Biochemist: How does a binder grip a helical surface where hydrophobic side chains lie among lysines and arginines? Covering the greasy part brings it close to charges that prefer water. The target is ATP synthase subunit delta from the FCB group.

Target sequence: MNINKIGVRYAKALIALSVEKNIEDKVITDIRLINGLMHEEHRMEDFFKNPTVKMSDKIKFFQSVFQNNIDELTMKFLVMVINKGRELFLKDIFRNTIDFYRELKKIKEVTLITTNDIDSEIKENIINLMKNYFSKNYTIDIHHKVDEEQIGGFLLEVDNKQLDMTVKYQIETIKRDLINTTFQVKL

Starting minibinder: SFEEKFLEKFERFVEAVLEEFEEEFSEEEVEELEELREDVKEFVKENEKGDKEVAKLYFAVVIEELKELAEDGNPNLVKELQKLVDFVFN

The predicted pose of the binder on its target:
Amino acid sequence: MNINKIGVRYAKALIALSVEKNIEDKVITDIRLINGLMHEEHRMEDFFKNPTVKMSDKIKFFQSVFQNNIDELTMKFLVMVINKGRELFLKDIFRNTIDFYRELKKIKEVTLITTNDIDSEIKENIINLMKNYFSKNYTIDIHHKVDEEQIGGFLLEVDNKQLDMTVKYQIETIKRDLINTTFQVKL
Amino acid sequence: SFEEKFLEKFERFVEAVLEEFEEEFSEEEVEELEELREDVKEFVKENEKGDKEVAKLYFAVVIEELKELAEDGNPNLVKELQKLVDFVFN
């Protein structure tokens, strides 16, 4: 049984039904709450990993803790995962669910690394560059870090991939576009 | 109903594939087909109990399992899956 398949399968199912019901924002809020508690409270994870704990007791635990705080669909999903004996994959399921939700909502999280602090005008220009790079339909959420060792421009990290946005790269892109077209420069 | 039609065709699909082609499938593929069968049974069970949201969750899982089977590229599975799709949606 492929571990990656289980995490993806259940996440896609939850997202698909949540979207059909128009409650994906609430469901993702619930998933973040549960996932956060599982990472902060080791007793919760230890309880689920304990092979002597009955399936029914795991279900009762989720119900007692979350019943009044999460959407009914989220609770029923958790119960279904436990009934399938897949509760040890919950962290993987939640991670995939959050990732699919971000892609659904066209959100790209970008880490900007610079040698100095930058003002809001420069951040807005970088947002516009990223919208041109991916698609103007994406919302760009920038997290700024300063690294004094960064020289000759700035570094962008998107989905664990680095983009070289140095001045040299930008100039080379503009020059190439002017040669190939006589009009607007695009990233 | 659509759900009852779905169950009948899924059971026939799984039975036909396992009976005619089991020796051509890996142990993992057989396990995935049995899991699909179980999830379809849970879908029907929950639908008959009137728990529509749980039934829809199992149905969503079944759909993802079918997509996974279609992507695996086993010619005999794809051929049988096409028959199921044609029957259910035509």

Structural biologist: Every structure and binding effect here is computed, not measured. Initially, binder helix 3 lays L57, Y58 and V61 across a patch that includes target Y10, L17, F77 and M80. Around it, binder acids pair with target K5, R9, K21, K76, K84 and R86.

Biochemist: Does E35M+E64K strengthen binding?

Structural biologist: No, predicted binding gets far weaker. In the starting design, E35 on helix 2 forms salt bridges with target R9 and R86, while E64 on helix 3 rests against target K12 and A13. The candidate cannot be placed reliably. Making the binder more positive beside this basic surface may hurt, but neither change is isolated.

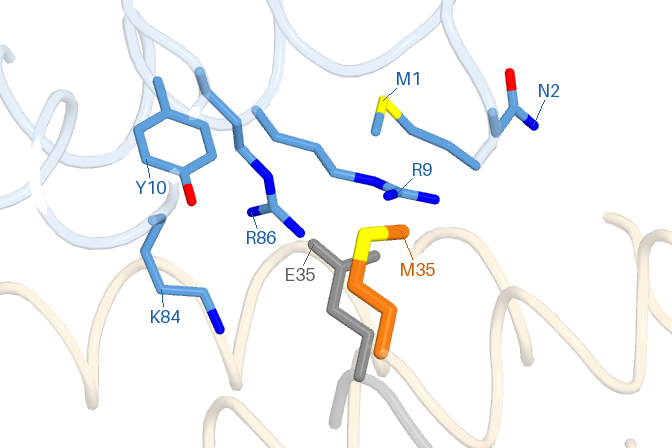
E35M, with the old side chain gray, the new one orange, and target residues including R9 and R86 blue. The close-ups each come from a single predicted structure, whose polar contacts are dashed; some don't hold up in repeat predictions, and the text doesn't count them.

Biochemist: How would binding shift with Y58W?

Structural biologist: It would probably strengthen, and this becomes the current lead. Either ring on helix 3 lies against target M80 and K84, and the larger indole plausibly covers their nonpolar parts better. The gain comes even though binder E65 loses its bridge to target R9.

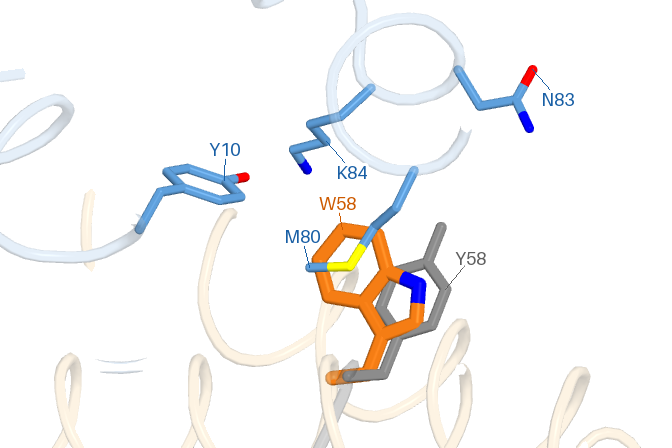
Y58W with target Y10, M80, N83 and K84.

Biochemist: If the binder carried L57F, would binding get stronger?

Structural biologist: No, it is predicted to weaken. On helix 3, leucine touches target L17, L73, F77 and M80. Phenylalanine keeps the last two but trades L17 and L73 for Y10 and A13, suggesting that the branched side chain fits better. Leucine stays.

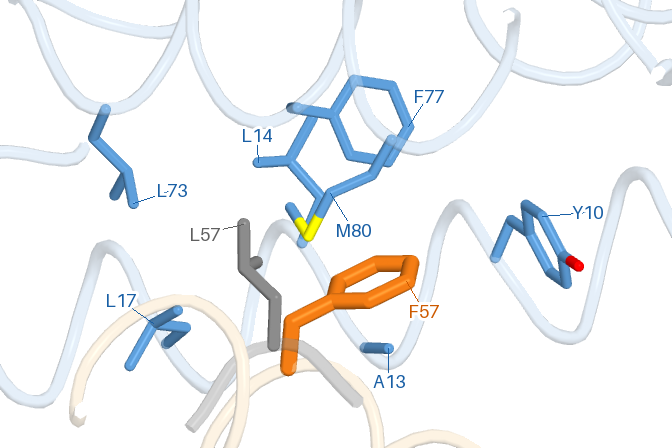
L57F with target Y10, A13, L17, L73, F77 and M80.

Biochemist: Which better describes E53L+F89M: stronger than the current lead, or weaker?

Structural biologist: Stronger, by prediction, so both changes carry forward. E53 on helix 3 bridges target K21 and K76 but sits near the negative E72. Leucine nestles against all three and L73, perhaps replacing repulsion with nonpolar contact. Position 89 on helix 4 has no consistent contact with either side chain, though the two effects cannot be separated.

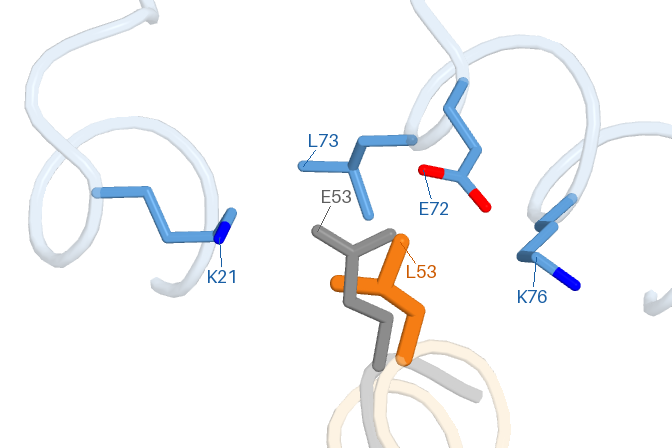
E53L with target K21, E72, L73 and K76.

Biochemist: Does E32D strengthen binding?

Structural biologist: No, computed binding stays about the same, and the current lead stands. E32 on helix 2 only grazes target N2 and K5, so little seems lost when the shorter aspartate falls out of contact.

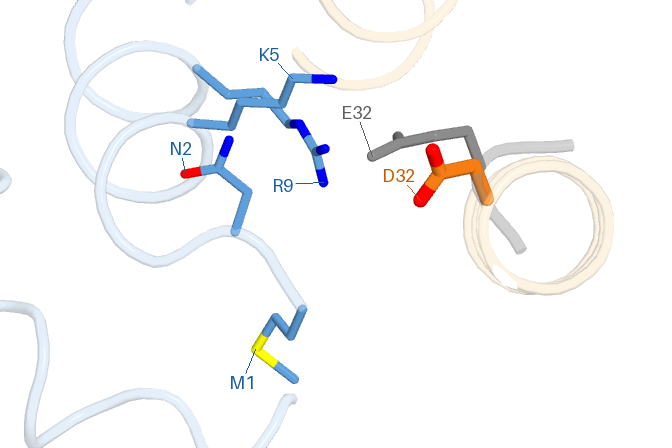
E32D with target M1, N2, K5 and R9.

Biochemist: How would binding shift if the binder took on E38Q?

Structural biologist: It would probably not shift, and E38 remains. Its salt bridge from helix 2 to target K84 dwindles to a glancing touch with neutral glutamine. That pairing may barely repay the cost of displacing water.

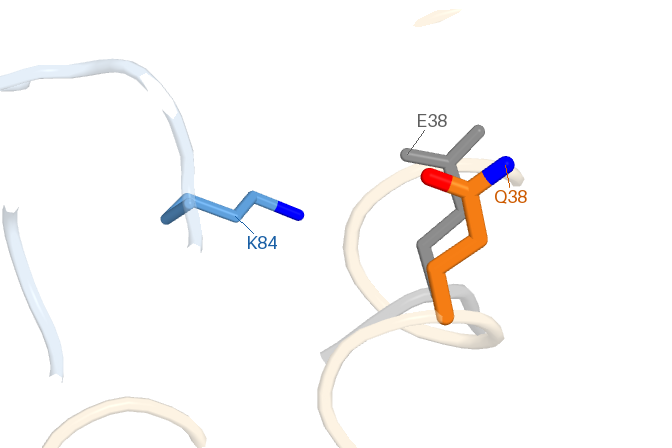
E38Q with target K84.

Biochemist: With D39E, would binding get stronger?

Structural biologist: Yes, it is predicted to, making this the current lead. Yet this helix 2 position loses its bridge to target K84 and finds no regular partner. Elsewhere, binder F43, D51 and V54 gain packing against target K84, K76 and M80, respectively. The interface may settle differently, but E39's own contacts do not explain the gain.

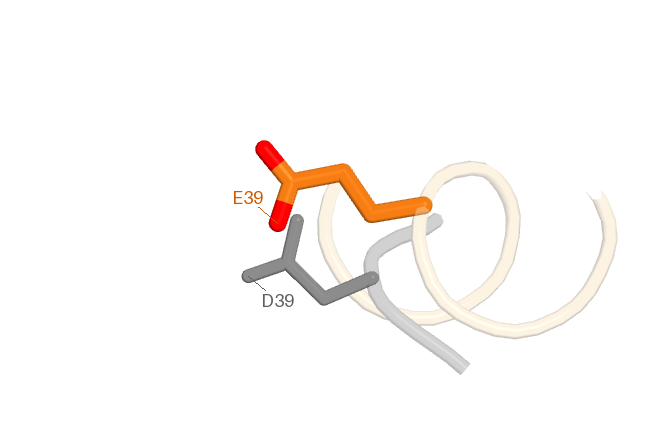
D39E, with the old binder laid onto the new pose and no target residue close enough to draw.

Biochemist: Is the K56F candidate a stronger binder or a weaker one?

Structural biologist: A weaker one in the model, so K56 stays. From helix 3, lysine lies along target L17 and pairs with target E20. Phenylalanine loses the pairing and only brushes L17. The spot apparently suits a flexible chain with a positive tip.

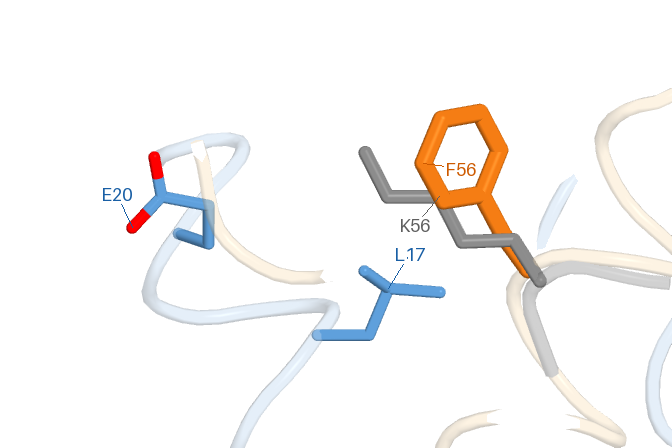
K56F with target L17 and E20.

Biochemist: Does E68M strengthen binding?

Structural biologist: No, predicted binding weakens, and the change is dropped. E68 on helix 3 both touches target R9 and forms a salt bridge with it. Methionine contacts target K5 and R9, but that seems a poor substitute for the charge.

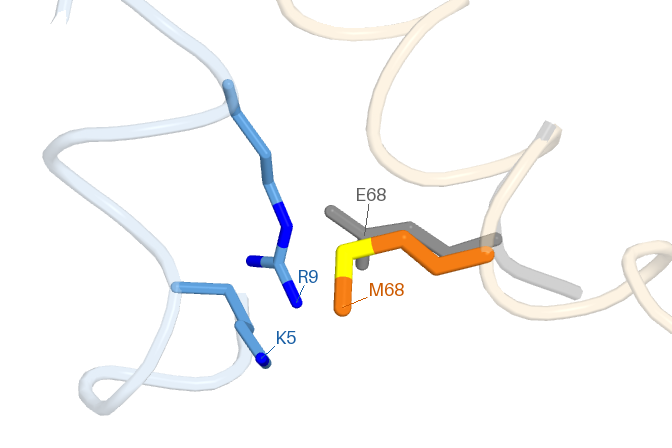
E68M with target K5 and R9.

Biochemist: How would binding respond to E65A?

Structural biologist: It is expected to hold level, leaving the current lead in place. Alanine on helix 3 still touches target R9 but gives up the salt bridge. Binder E32 picks up a bridge to that arginine, which may compensate.

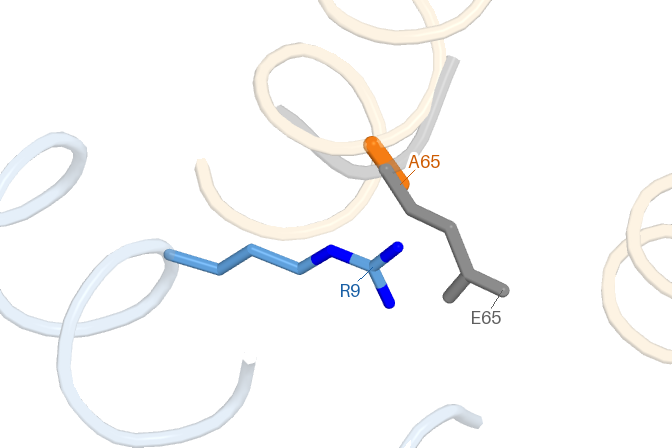
E65A with target R9.

Biochemist: If the binder carried N74S, would it bind more strongly?

Structural biologist: No, modelled binding stays about the same, and N74 remains. Neither side chain at this loop position engages the target consistently.

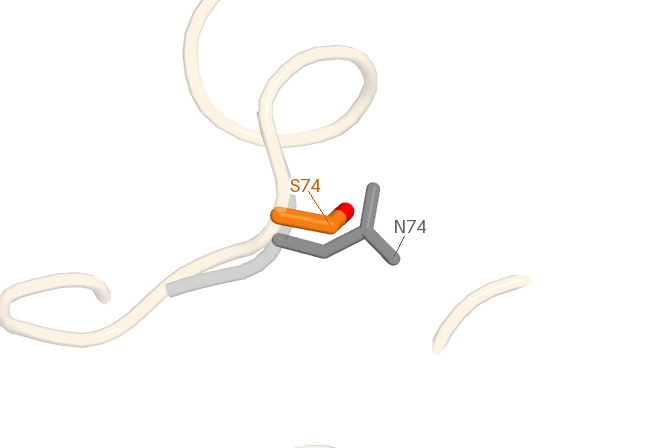
N74S, with no target residue close enough to draw.

Biochemist: Which describes E65D+M89K, stronger or weaker?

Structural biologist: Far weaker, by prediction, so neither is kept. Aspartate preserves the bridge to target R9 and also touches target M1. In the current lead, binder M89 has come to rest on target L17, whereas lysine lies against target E20 instead. Losing that hydrophobic contact could matter, but the paired changes leave the cause open.

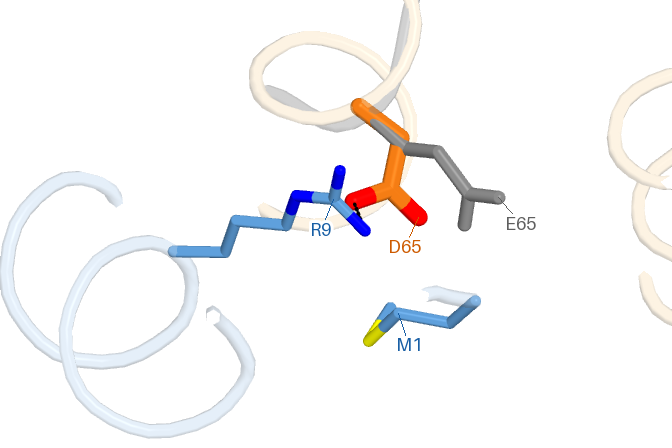
E65D with target M1 and R9.

Biochemist: Does F43Y strengthen binding?

Structural biologist: No, the prediction is about the same, so F43 stays. Both rings reach from helix 2 to target K84, and the added hydroxyl appears to contribute little.

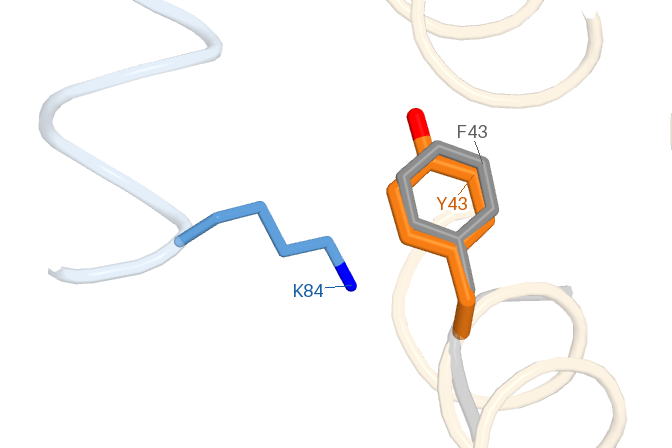
F43Y with target K84.

Biochemist: How would binding shift with V54A+W58Y?

Structural biologist: It would likely weaken greatly, and the current lead stands. On helix 3, valine touches target K76 and M80, while alanine only skims K76. Tyrosine still meets target M80 and K84, but undoes the earlier favorable change. Both smaller side chains plausibly leave M80 less covered, though their shares of the loss are unknown.

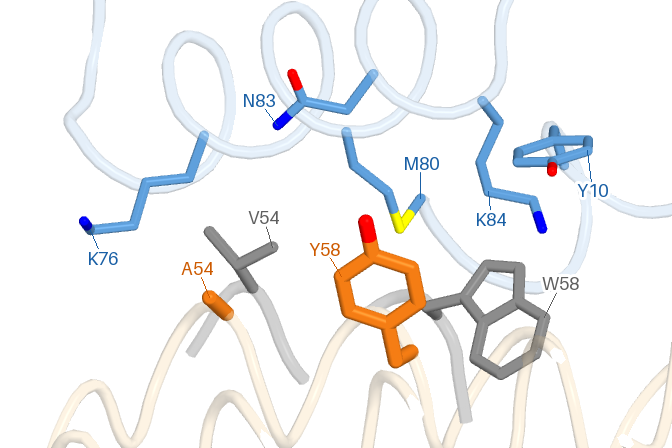
V54A+W58Y with target residues including K76, M80 and K84.

Biochemist: If the binder carried L53D+V61W, would binding get stronger?

Structural biologist: No, it is predicted to weaken sharply, and both are dropped. Aspartate restores bridges to target K21 and K76 but puts a charge against hydrophobic L73. On helix 3, V61 touches target Y10 and A13; tryptophan keeps Y10, loses A13 and reaches M1, R9 and K84. Charge burial, excess bulk or both could be responsible.

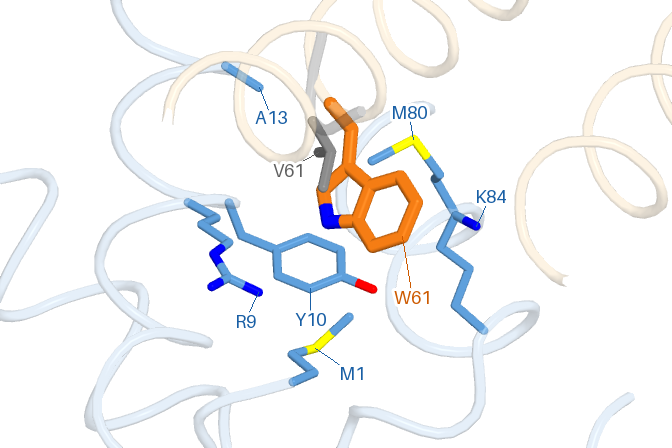
V61W with target M1, R9, Y10, A13, M80 and K84.

Biochemist: Is E68R stronger than the current lead, or weaker?

Structural biologist: Weaker, in the prediction. The salt bridge with target R9 gives way to neighboring positive charges. Together with E68M, this suggests that the acid itself matters, and E68 stays.

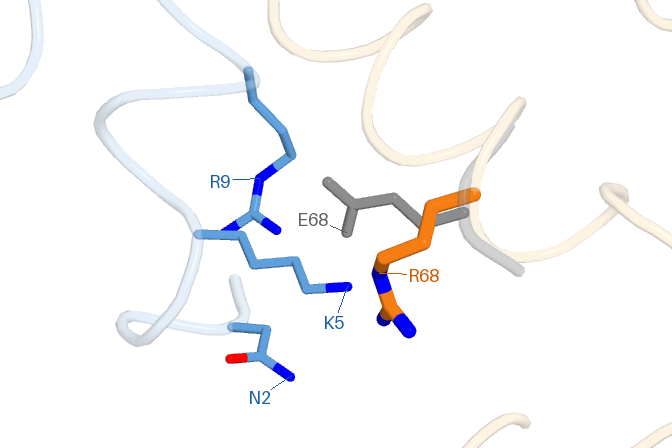
E68R with target N2, K5 and R9.

Biochemist: Which design comes out best overall?

Structural biologist: The one carrying D39E+E53L+Y58W+F89M, which has a confidently modelled interface and is predicted to bind far better than the start.

Final sequence: SFEEKFLEKFERFVEAVLEEFEEEFSEEEVEELEELREEVKEFVKENEKGDKLVAKLWFAVVIEELKELAEDGNPNLVKELQKLVDFVMN

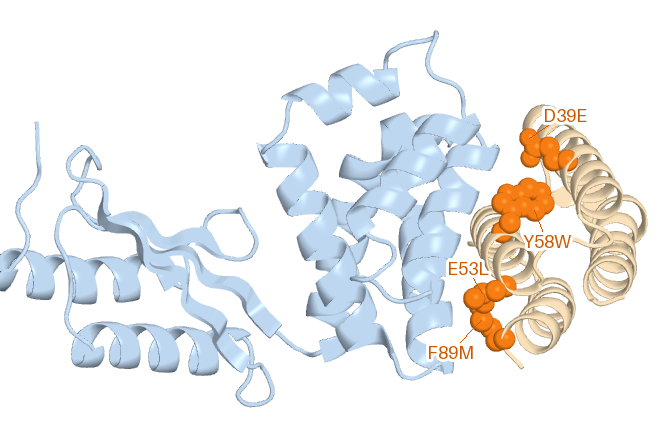
The final complex, with the target pale blue, the binder pale orange, and side chains that differ from the start as orange spheres.

Biochemist: What does this target want from a binder?

Structural biologist: The predictions favor a fitted hydrophobic face on helix 3. That means tryptophan at 58 against target M80 and K84, and leucine at 57 against target L17, L73 and F77. Binder L53, V54 and V61, with M89 on helix 4, extend that face, although their support comes only from paired changes.

At the rim, they favor lysine at 56 beside target E20 and glutamate at 68 beside target R9. Glutamate also beats aspartate at 39, apparently indirectly, and either phenylalanine or tyrosine serves at 43. They disfavor phenylalanine at 56 or 57, methionine or arginine at 68, and shrinking 54 and 58 together. Each salt bridge needs judging in its setting, since those from binder 38 and 65 can each go with little predicted cost.